Mutations in a minibinder designed against RNA 2',3'-cyclic phosphodiesterase

The target was an RNA 2',3'-cyclic phosphodiesterase from Bacillaceae.

Target sequence: MLFMTMNTHYFLAIGLPEAARQQIVDKKAILQAAFPFKKWVHPQDYHLTLAFLGDAPEEKRNELTAILDNALYNTERFTLNIDKLGVFGNEASPRIFWLGVDENPVLFRLQENVHEYCKQAGFTLEKRPFHPHITLARKWAGQEKFQADRLAIESPFVEELVSFDVNQFSLFQTHLNKEPKYEAIYTKKL

Starting binder sequence: QDSDDYRSLFRRFMRVARENGITLSGPMADYFYELIKNNFGDEDDDDFFDYLLDILFDFAYNQ

Backbone model:
């Protein structure tokens, strides 16, 4: 551990089950050959973020988990399907390489409910459109500028569908100097 | 890094955020300022800056 690991951050997210992680890992060599990004996410760290909380003081985290324990809601369990590849950041040198999931109204309702519970716990969340995604890699490192039209052409997920059931979400803590770096410190079952 | 000025690193970070169309609220800017201040000089500067950008983009696209 570094002598000055003072700040960590927290988020609520859906973790991926092992079978889905393995299906993504099985395509890793194809993805890396087509899309040379510098830093690839450890498979145990794959997740779909519902709410970013920042440093999340312990008092607010305790209030949030108490609210989640007592929440009365009827969000069903549901299935997500990987549907596309995408990027965020600069068009010629994107920062995030991700997997998208199909549009699912239950997922969007879950994210809205999670945001409401975070607000009740005292978190200030910024209003932004929800763009569900699973980060695969970071920081474009190809010799040539990134070409977005290759995302659909080179995707191994068009012909080989990956889907997974969502039965829970977790509060994750980031550990700056570990790999895998995300620890589930609280889990809510649906 | 040869800089003893974590404020200079913060200004660079905020410039990169703006160049990528990311606007930080006051509280989020304060969070990154404190993160930089508290960890300045502890890591390889390139690795630390990359880590800051990872958080920035996670924040920008996961709200």
């Amino acid at each position: 551990m570094l002598f000055m690991t003072m700040n960590t951050h927290y988020f609520l997210a859906i973790g991926l089950p092992e079978a889905a992680r393995q299906q993504i890992v099985d395509k890793k060599a194809i993805l890396q050959a087509a899309f040379p990004f510098k830093k690839w996410v450890h498979p145990q760290d794959y997740h779909l973020t519902l709410a970013f909380l920042g440093d999340a003081p312990e008092e607010k985290r305790n209030e949030l988990t108490a609210i989640l324990d007592n929440a009365l809601y009827n969000t069903e369990r549901f299935t997500l399907n990987i549907d596309k590849l995408g990027v965020f950041g600069n068009e010629a040198s994107p920062r995030i390489f991700w997997l998208g999931v199909d549009e699912n109204p239950v997922l969007f309702r879950l994210q809205e409910n999670v945001h409401e519970y975070c607000k009740q716990a005292g978190f200030t969340l910024e209003k932004r459109p929800f763009h569900p995604h699973i980060t695969l890699a970071r920081k474009w490192a190809g010799q040539e500028k990134f070409q977005a039209d290759r995302l659909a052409i080179e995707s191994p997920f068009v012909e080989e569908l990956v889907s997974f059931d969502v039965n829970q979400f977790s509060l994750f803590q980031t550990h700056l100097n570990k790999e895998p770096k995300y620890e589930a410190i609280y889990t809510k079952k649906l | 890094q040869d800089s003893d000025d974590y404020r200079s690193l913060f200004r660079r970070f905020m410039r990169v955020a703006r160049e990528n169309g990311i606007t930080l609220s006051g509280p989020m800017a304060d969070y990154f300022y404190e993160l930089i201040k508290n960890n300045f000089g502890d890591e390889d500067d390139d690795d630390f800056f990359d880590y800051l950008l990872d958080i920035l983009f996670d924040f920008a696209y996961n709200q």

All structures and binding outcomes described here were computed, and none was measured.

(1) The first variant introduced N39V and Y61L into the starting binder, the initial incumbent. N39, in helix 2, had only grazed target M6, while Y61, in helix 3, had rested against target F88. The pair was predicted to diminish binding and was discarded. V39 made marginal contact with target N7, as did L61 with target F88, P129 and H131. Leucine may have covered F88 less well than an aromatic ring, although the two mutations were not separated.

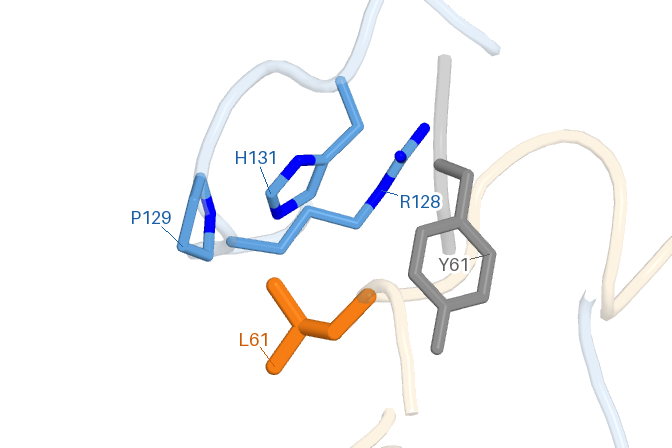
Y61L near target R128, P129 and H131, with the old binder overlaid on the new pose (old side chain gray, new orange, target residues blue). Here and below, any dashes link polar atoms that lie close in one sampled model; the text goes by what most predictions agree on, which may be fewer bonds.

(2) Y31Q and Y51S replaced two binder tyrosines, the first lying against target H9 and D55 and the second against target L176. Predicted binding was essentially unchanged, and the incumbent stayed. Q31 hydrogen-bonded to the backbone and side chain of target D55, whereas S51 scarcely reached the target. These bonds, and a new contact between binder I55 and target L176, may have offset the lost rings.

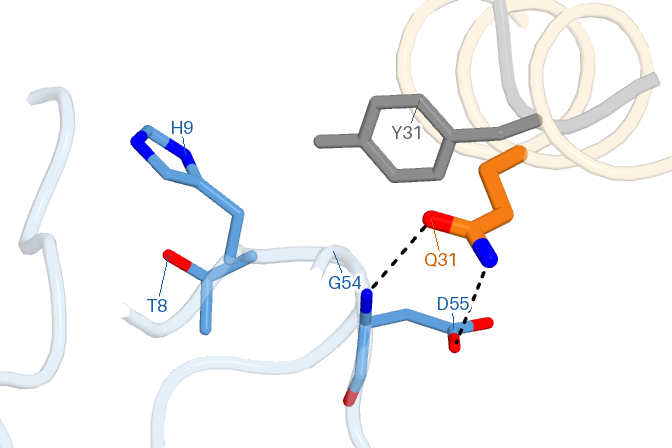
Y31Q beside target T8, H9, G54 and D55.

(3) F59L and Q63I altered the binder's C-terminal end, where both original residues had contacted target F52 and R128, and F59 also target E126. This variant was predicted to diminish binding and was dropped. Both new side chains still met target F52, and L59 kept target E126, but neither retained target R128. The aliphatic replacements probably covered this patch less completely.

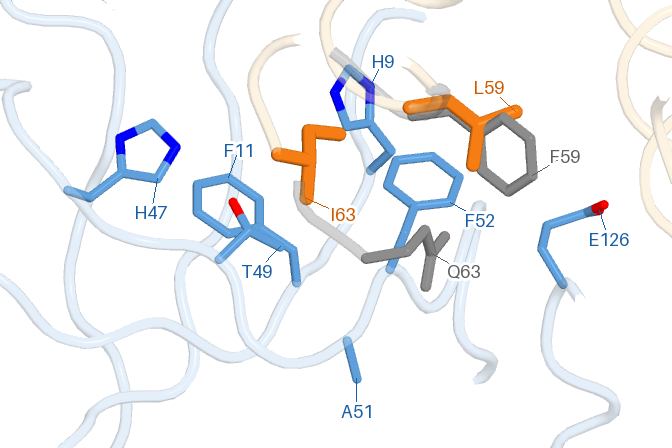
F59L and Q63I near target H9, T49, F52 and E126, with the old binder overlaid on the new pose.

(4) N20D changed a helix 1 residue with no persistent target contact, and F57I changed a helix 3 residue nestled against target G89, R95 and I96. Together they were predicted to diminish binding, so neither was kept. D20 formed a salt bridge with target R95, while binder D50 lost its own. I57 touched target F88 and I96 but not G89 or R95. The added charge may merely have displaced an existing partner, leaving the missing ring uncompensated.

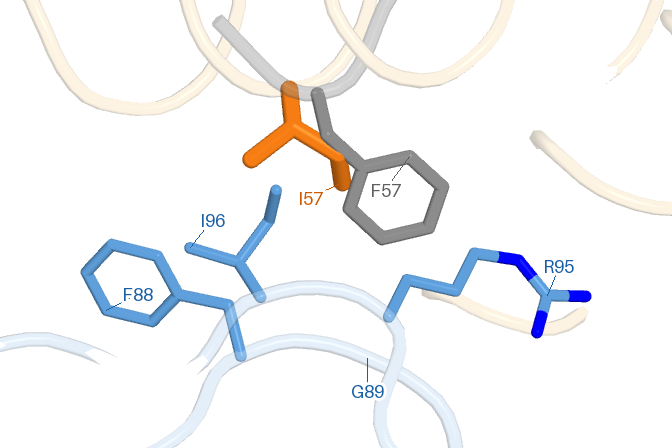
F57I among target F88, G89, R95 and I96.

(5) N39F and Y61M revisited the binder positions that grazed target M6 and rested on target F88, respectively. The mutations were predicted to diminish binding and were not retained. F39 nevertheless lay against target M6, N7 and L176, and M61 against target F88, H131 and H133, so local packing did not explain the result. One possible cause was that binder D54 lost its salt bridges to target K39 and R95.

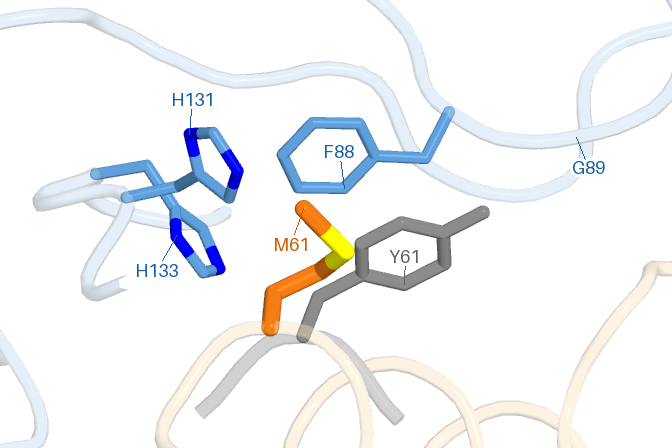
Y61M with target F88, G89, H131 and H133.

(6) N39E and Y51D placed acids where the binder had brushed target M6 and leaned on target L176. Predicted binding stayed about level, leaving the incumbent in place. E39 hydrogen-bonded to target N7, D51 formed a salt bridge with target K39, and binder I55 took up the contact with target L176. As in variant 2, the tyrosine at position 51 appeared dispensable.

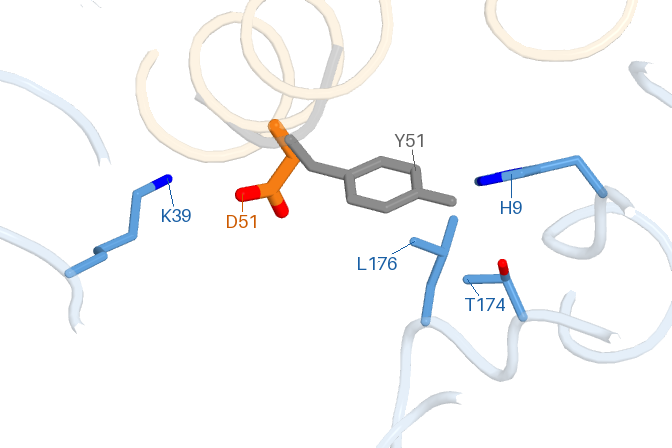
Y51D near target H9, K39, T174 and L176.

(7) Y51D was next paired with E34R in helix 2. Y51 had contacted target L176, whereas E34 had no steady partner on the target. This combination was predicted to boost binding and became the incumbent. R34 formed a salt bridge with target D55, and D51 again paired with target K39, although binder T23 and S25 lost their hydrogen bonds to the target. Since Y51D had brought no gain alongside N39E, the charge reversal near the acidic target D55 was the likelier source of the benefit.

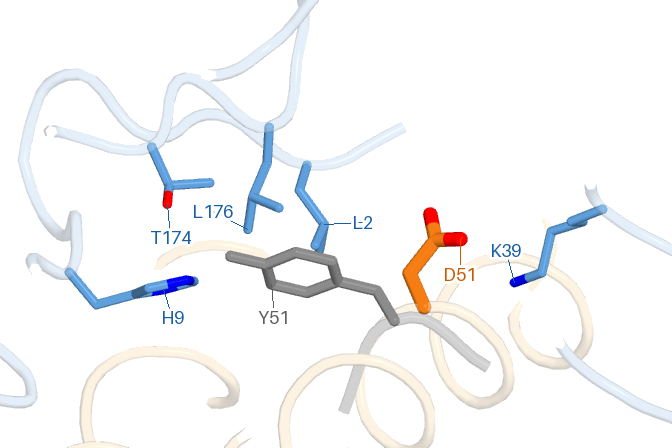
Y51D with target L2, H9, K39, T174 and L176.

(8) D50Q and I55T both fell in helix 3. D50 had formed salt bridges with target K38, K39, R95 and K139, and I55 had sat against target H9 and L176. The variant was predicted to diminish binding and was set aside. Q50 only skimmed target R95 and K139, while T55 touched target H9 and F52. Binder L53 and D54 also lost interactions with target R95. Removing a negative charge from such basic surroundings was a plausible cause, though the smaller, more polar T55 may have contributed.

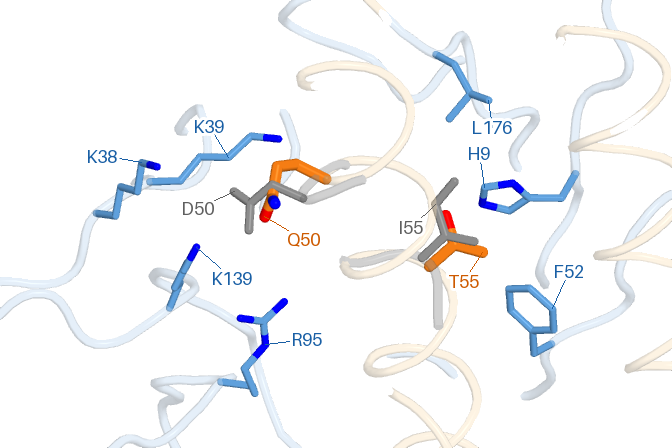
D50Q and I55T with target H9, K38, K39, F52, R95, K139 and L176.

(9) Y31F and F59W exchanged one aromatic residue for another at each site. Y31 had contacted target H9 and D55, hydrogen-bonding to the former, and F59 had lain on target F52. The two were predicted to boost binding and were carried forward. F31 gave up the hydrogen bond but kept both neighbors and added target G54, while W59 spanned target F52 and E126. Binder S25 also regained a hydrogen bond to target E126. Broader aromatic packing probably helped, but neither mutation could be credited alone.

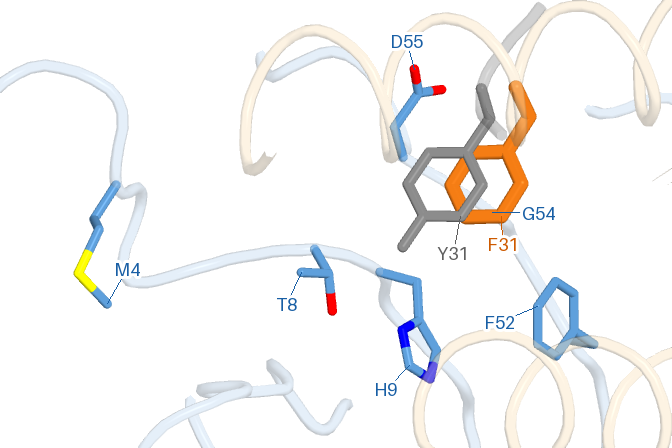
Y31F beside target H9, F52, G54 and D55.

(10) D54E lengthened a binder acid that had paired with target K39 and R95 and rested against target R138. A60Y enlarged a residue whose backbone hydrogen-bonded to target R128. Jointly they were predicted to diminish binding, and the incumbent stood. Y60 kept the backbone bond and added packing against target R128, but E54 switched its salt bridges to target R138 and K181. Reach, as well as charge, therefore seemed to matter at position 54.

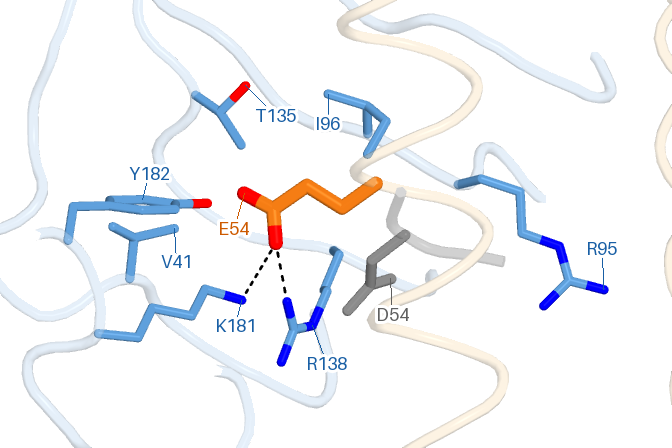
D54E among target R95, I96, R138 and K181.

(11) A60Y was then combined with N62S. A60 had offered target R128 only a backbone hydrogen bond, and N62 had touched target T49 and hydrogen-bonded to target H133. Predicted to boost binding, this variant replaced the incumbent. Y60 again lay against target R128, while S62 kept target T49 but lost the bond to H133. The tyrosine, whose ring suits an arginine neighbor, was the likelier contributor. The result also pointed to D54E as the liability in variant 10.

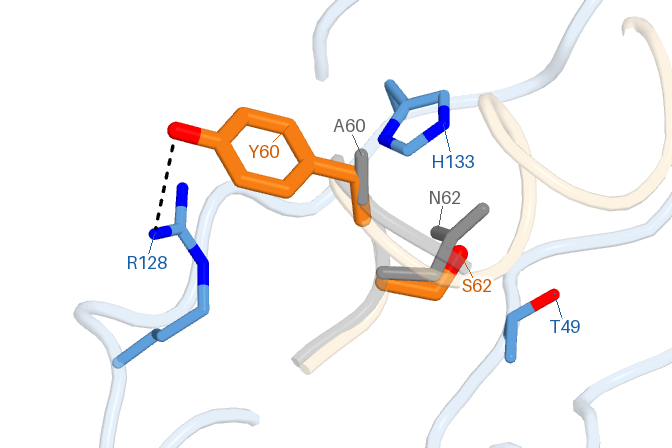
A60Y and N62S with target T49, R128 and H133.

(12) I55F and Y60W enlarged two binder side chains, of which I55 had contacted target H9 and F52, and Y60 target R128. The pair was predicted to diminish binding sharply and was rejected. Both new residues kept the same partners, so their contacts did not explain the size of the drop. Elsewhere, binder D50 lost its salt bridge and backbone hydrogen bond to target R95, perhaps because the extra bulk shifted helix 3.

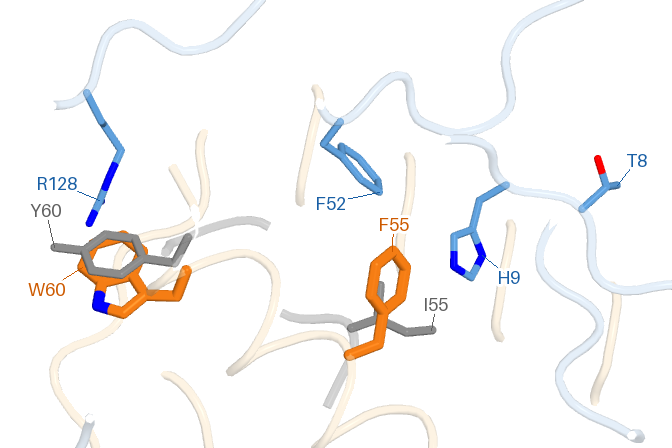
I55F and Y60W near target T8, H9, F52 and R128.

(13) N39W and S62D changed binder residues that lay against target M6 and T49, respectively. No appreciable change in binding was predicted, and the incumbent was retained. W39 contacted target T5 and M6, and D62 hydrogen-bonded to target T49 and H133, while binder M28 lost contact with target F52. That loss, or the cost of stripping water from the aspartate, may have canceled the gains.

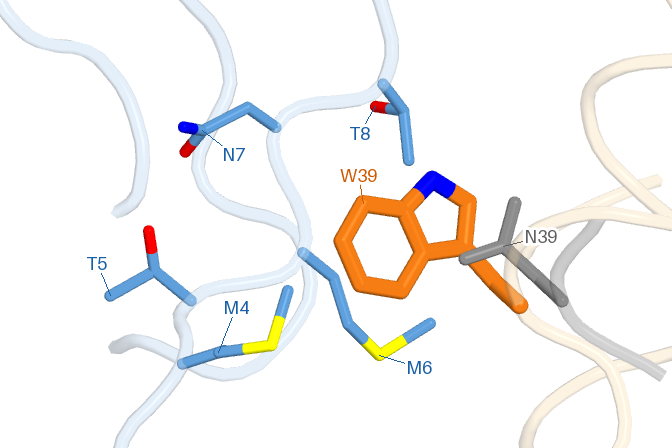
N39W beside target M4, T5, M6, N7 and T8.

(14) F31N replaced a binder ring in contact with target H9, F52, G54 and D55. Q63M replaced a residue that rested on target F52 and hydrogen-bonded to its backbone. These mutations were predicted to diminish binding and were not adopted. N31 made only a hydrogen bond to the backbone of target D55, and M63 moved to target E126 and R128. Both positions, along with binder M28, thus left target F52, which plausibly accounted for the decline.

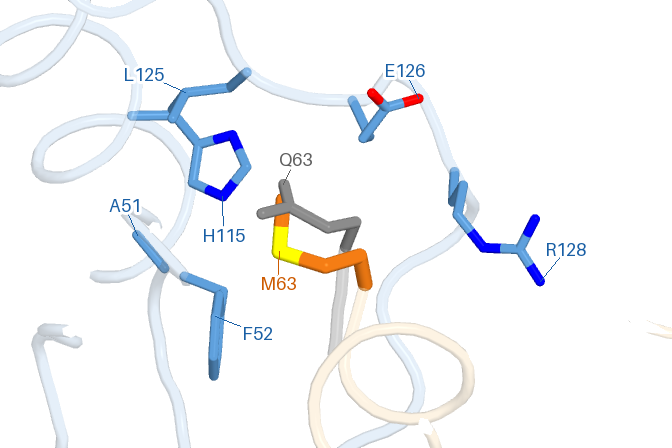
Q63M near target F52, L125, E126 and R128.

(15) M28F and W59H altered two binder residues that contacted target F52, with W59 also reaching target E126. The variant was predicted to diminish binding greatly and was discarded. F28 touched target E126 instead of F52, H59 kept only target F52, and binder Q63 lost its hydrogen bond to that residue's backbone. Poorer hydrophobic cover of target F52 was a likely cause, though each mutation's share was unknown.

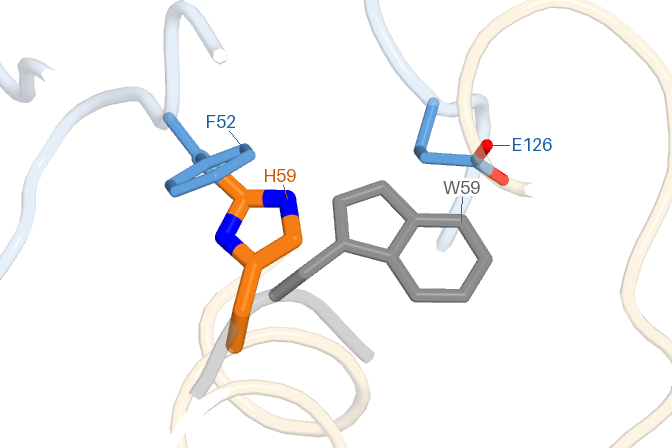
W59H with target F52 and E126.

The best design overall was variant 11, which carried Y31F, E34R, Y51D, F59W, A60Y and N62S. Together these were predicted to boost binding greatly over the starting design, with a confidently modeled interface.

Final binder sequence: QDSDDYRSLFRRFMRVARENGITLSGPMADFFYRLIKNNFGDEDDDDFFDDLLDILFDWYYSQ

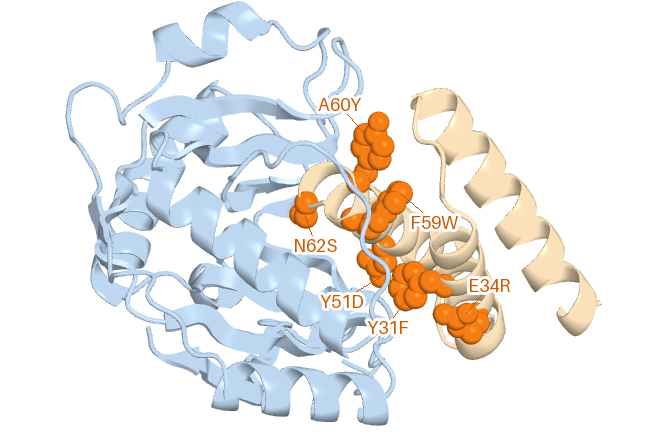
The final complex, with the target pale blue, the binder pale orange and side chains that differ from the start as orange spheres.

The predictions favored a binder whose helix 3 presented acids to the target's basic K39, R95, R138 and K139. Binder D50, D54 and D58 supplied these salt bridges, and R34 in helix 2 supplied one of opposite polarity to target D55. They also favored hydrophobic cover around target H9 and F52, given by binder M28, F31, I55 and a large aromatic residue at position 59. Further rings appeared useful at binder position 57 against target R95 and I96, at 60 against target R128, and at 61 against target F88. Binder positions 51 and 62 tolerated small polar or acidic residues, and no variant mutated at position 39 brought a predicted gain.

Because mutations came in pairs, the features to avoid remained inferences. The predictions disfavored variants that neutralized binder D50, lengthened D54, made positions 57, 59 or 61 aliphatic, or replaced Q63 with a hydrophobic residue. The largest predicted losses came from adding bulk at binder positions 55 and 60 together, and from replacing M28 and W59 with phenylalanine and histidine beside target F52.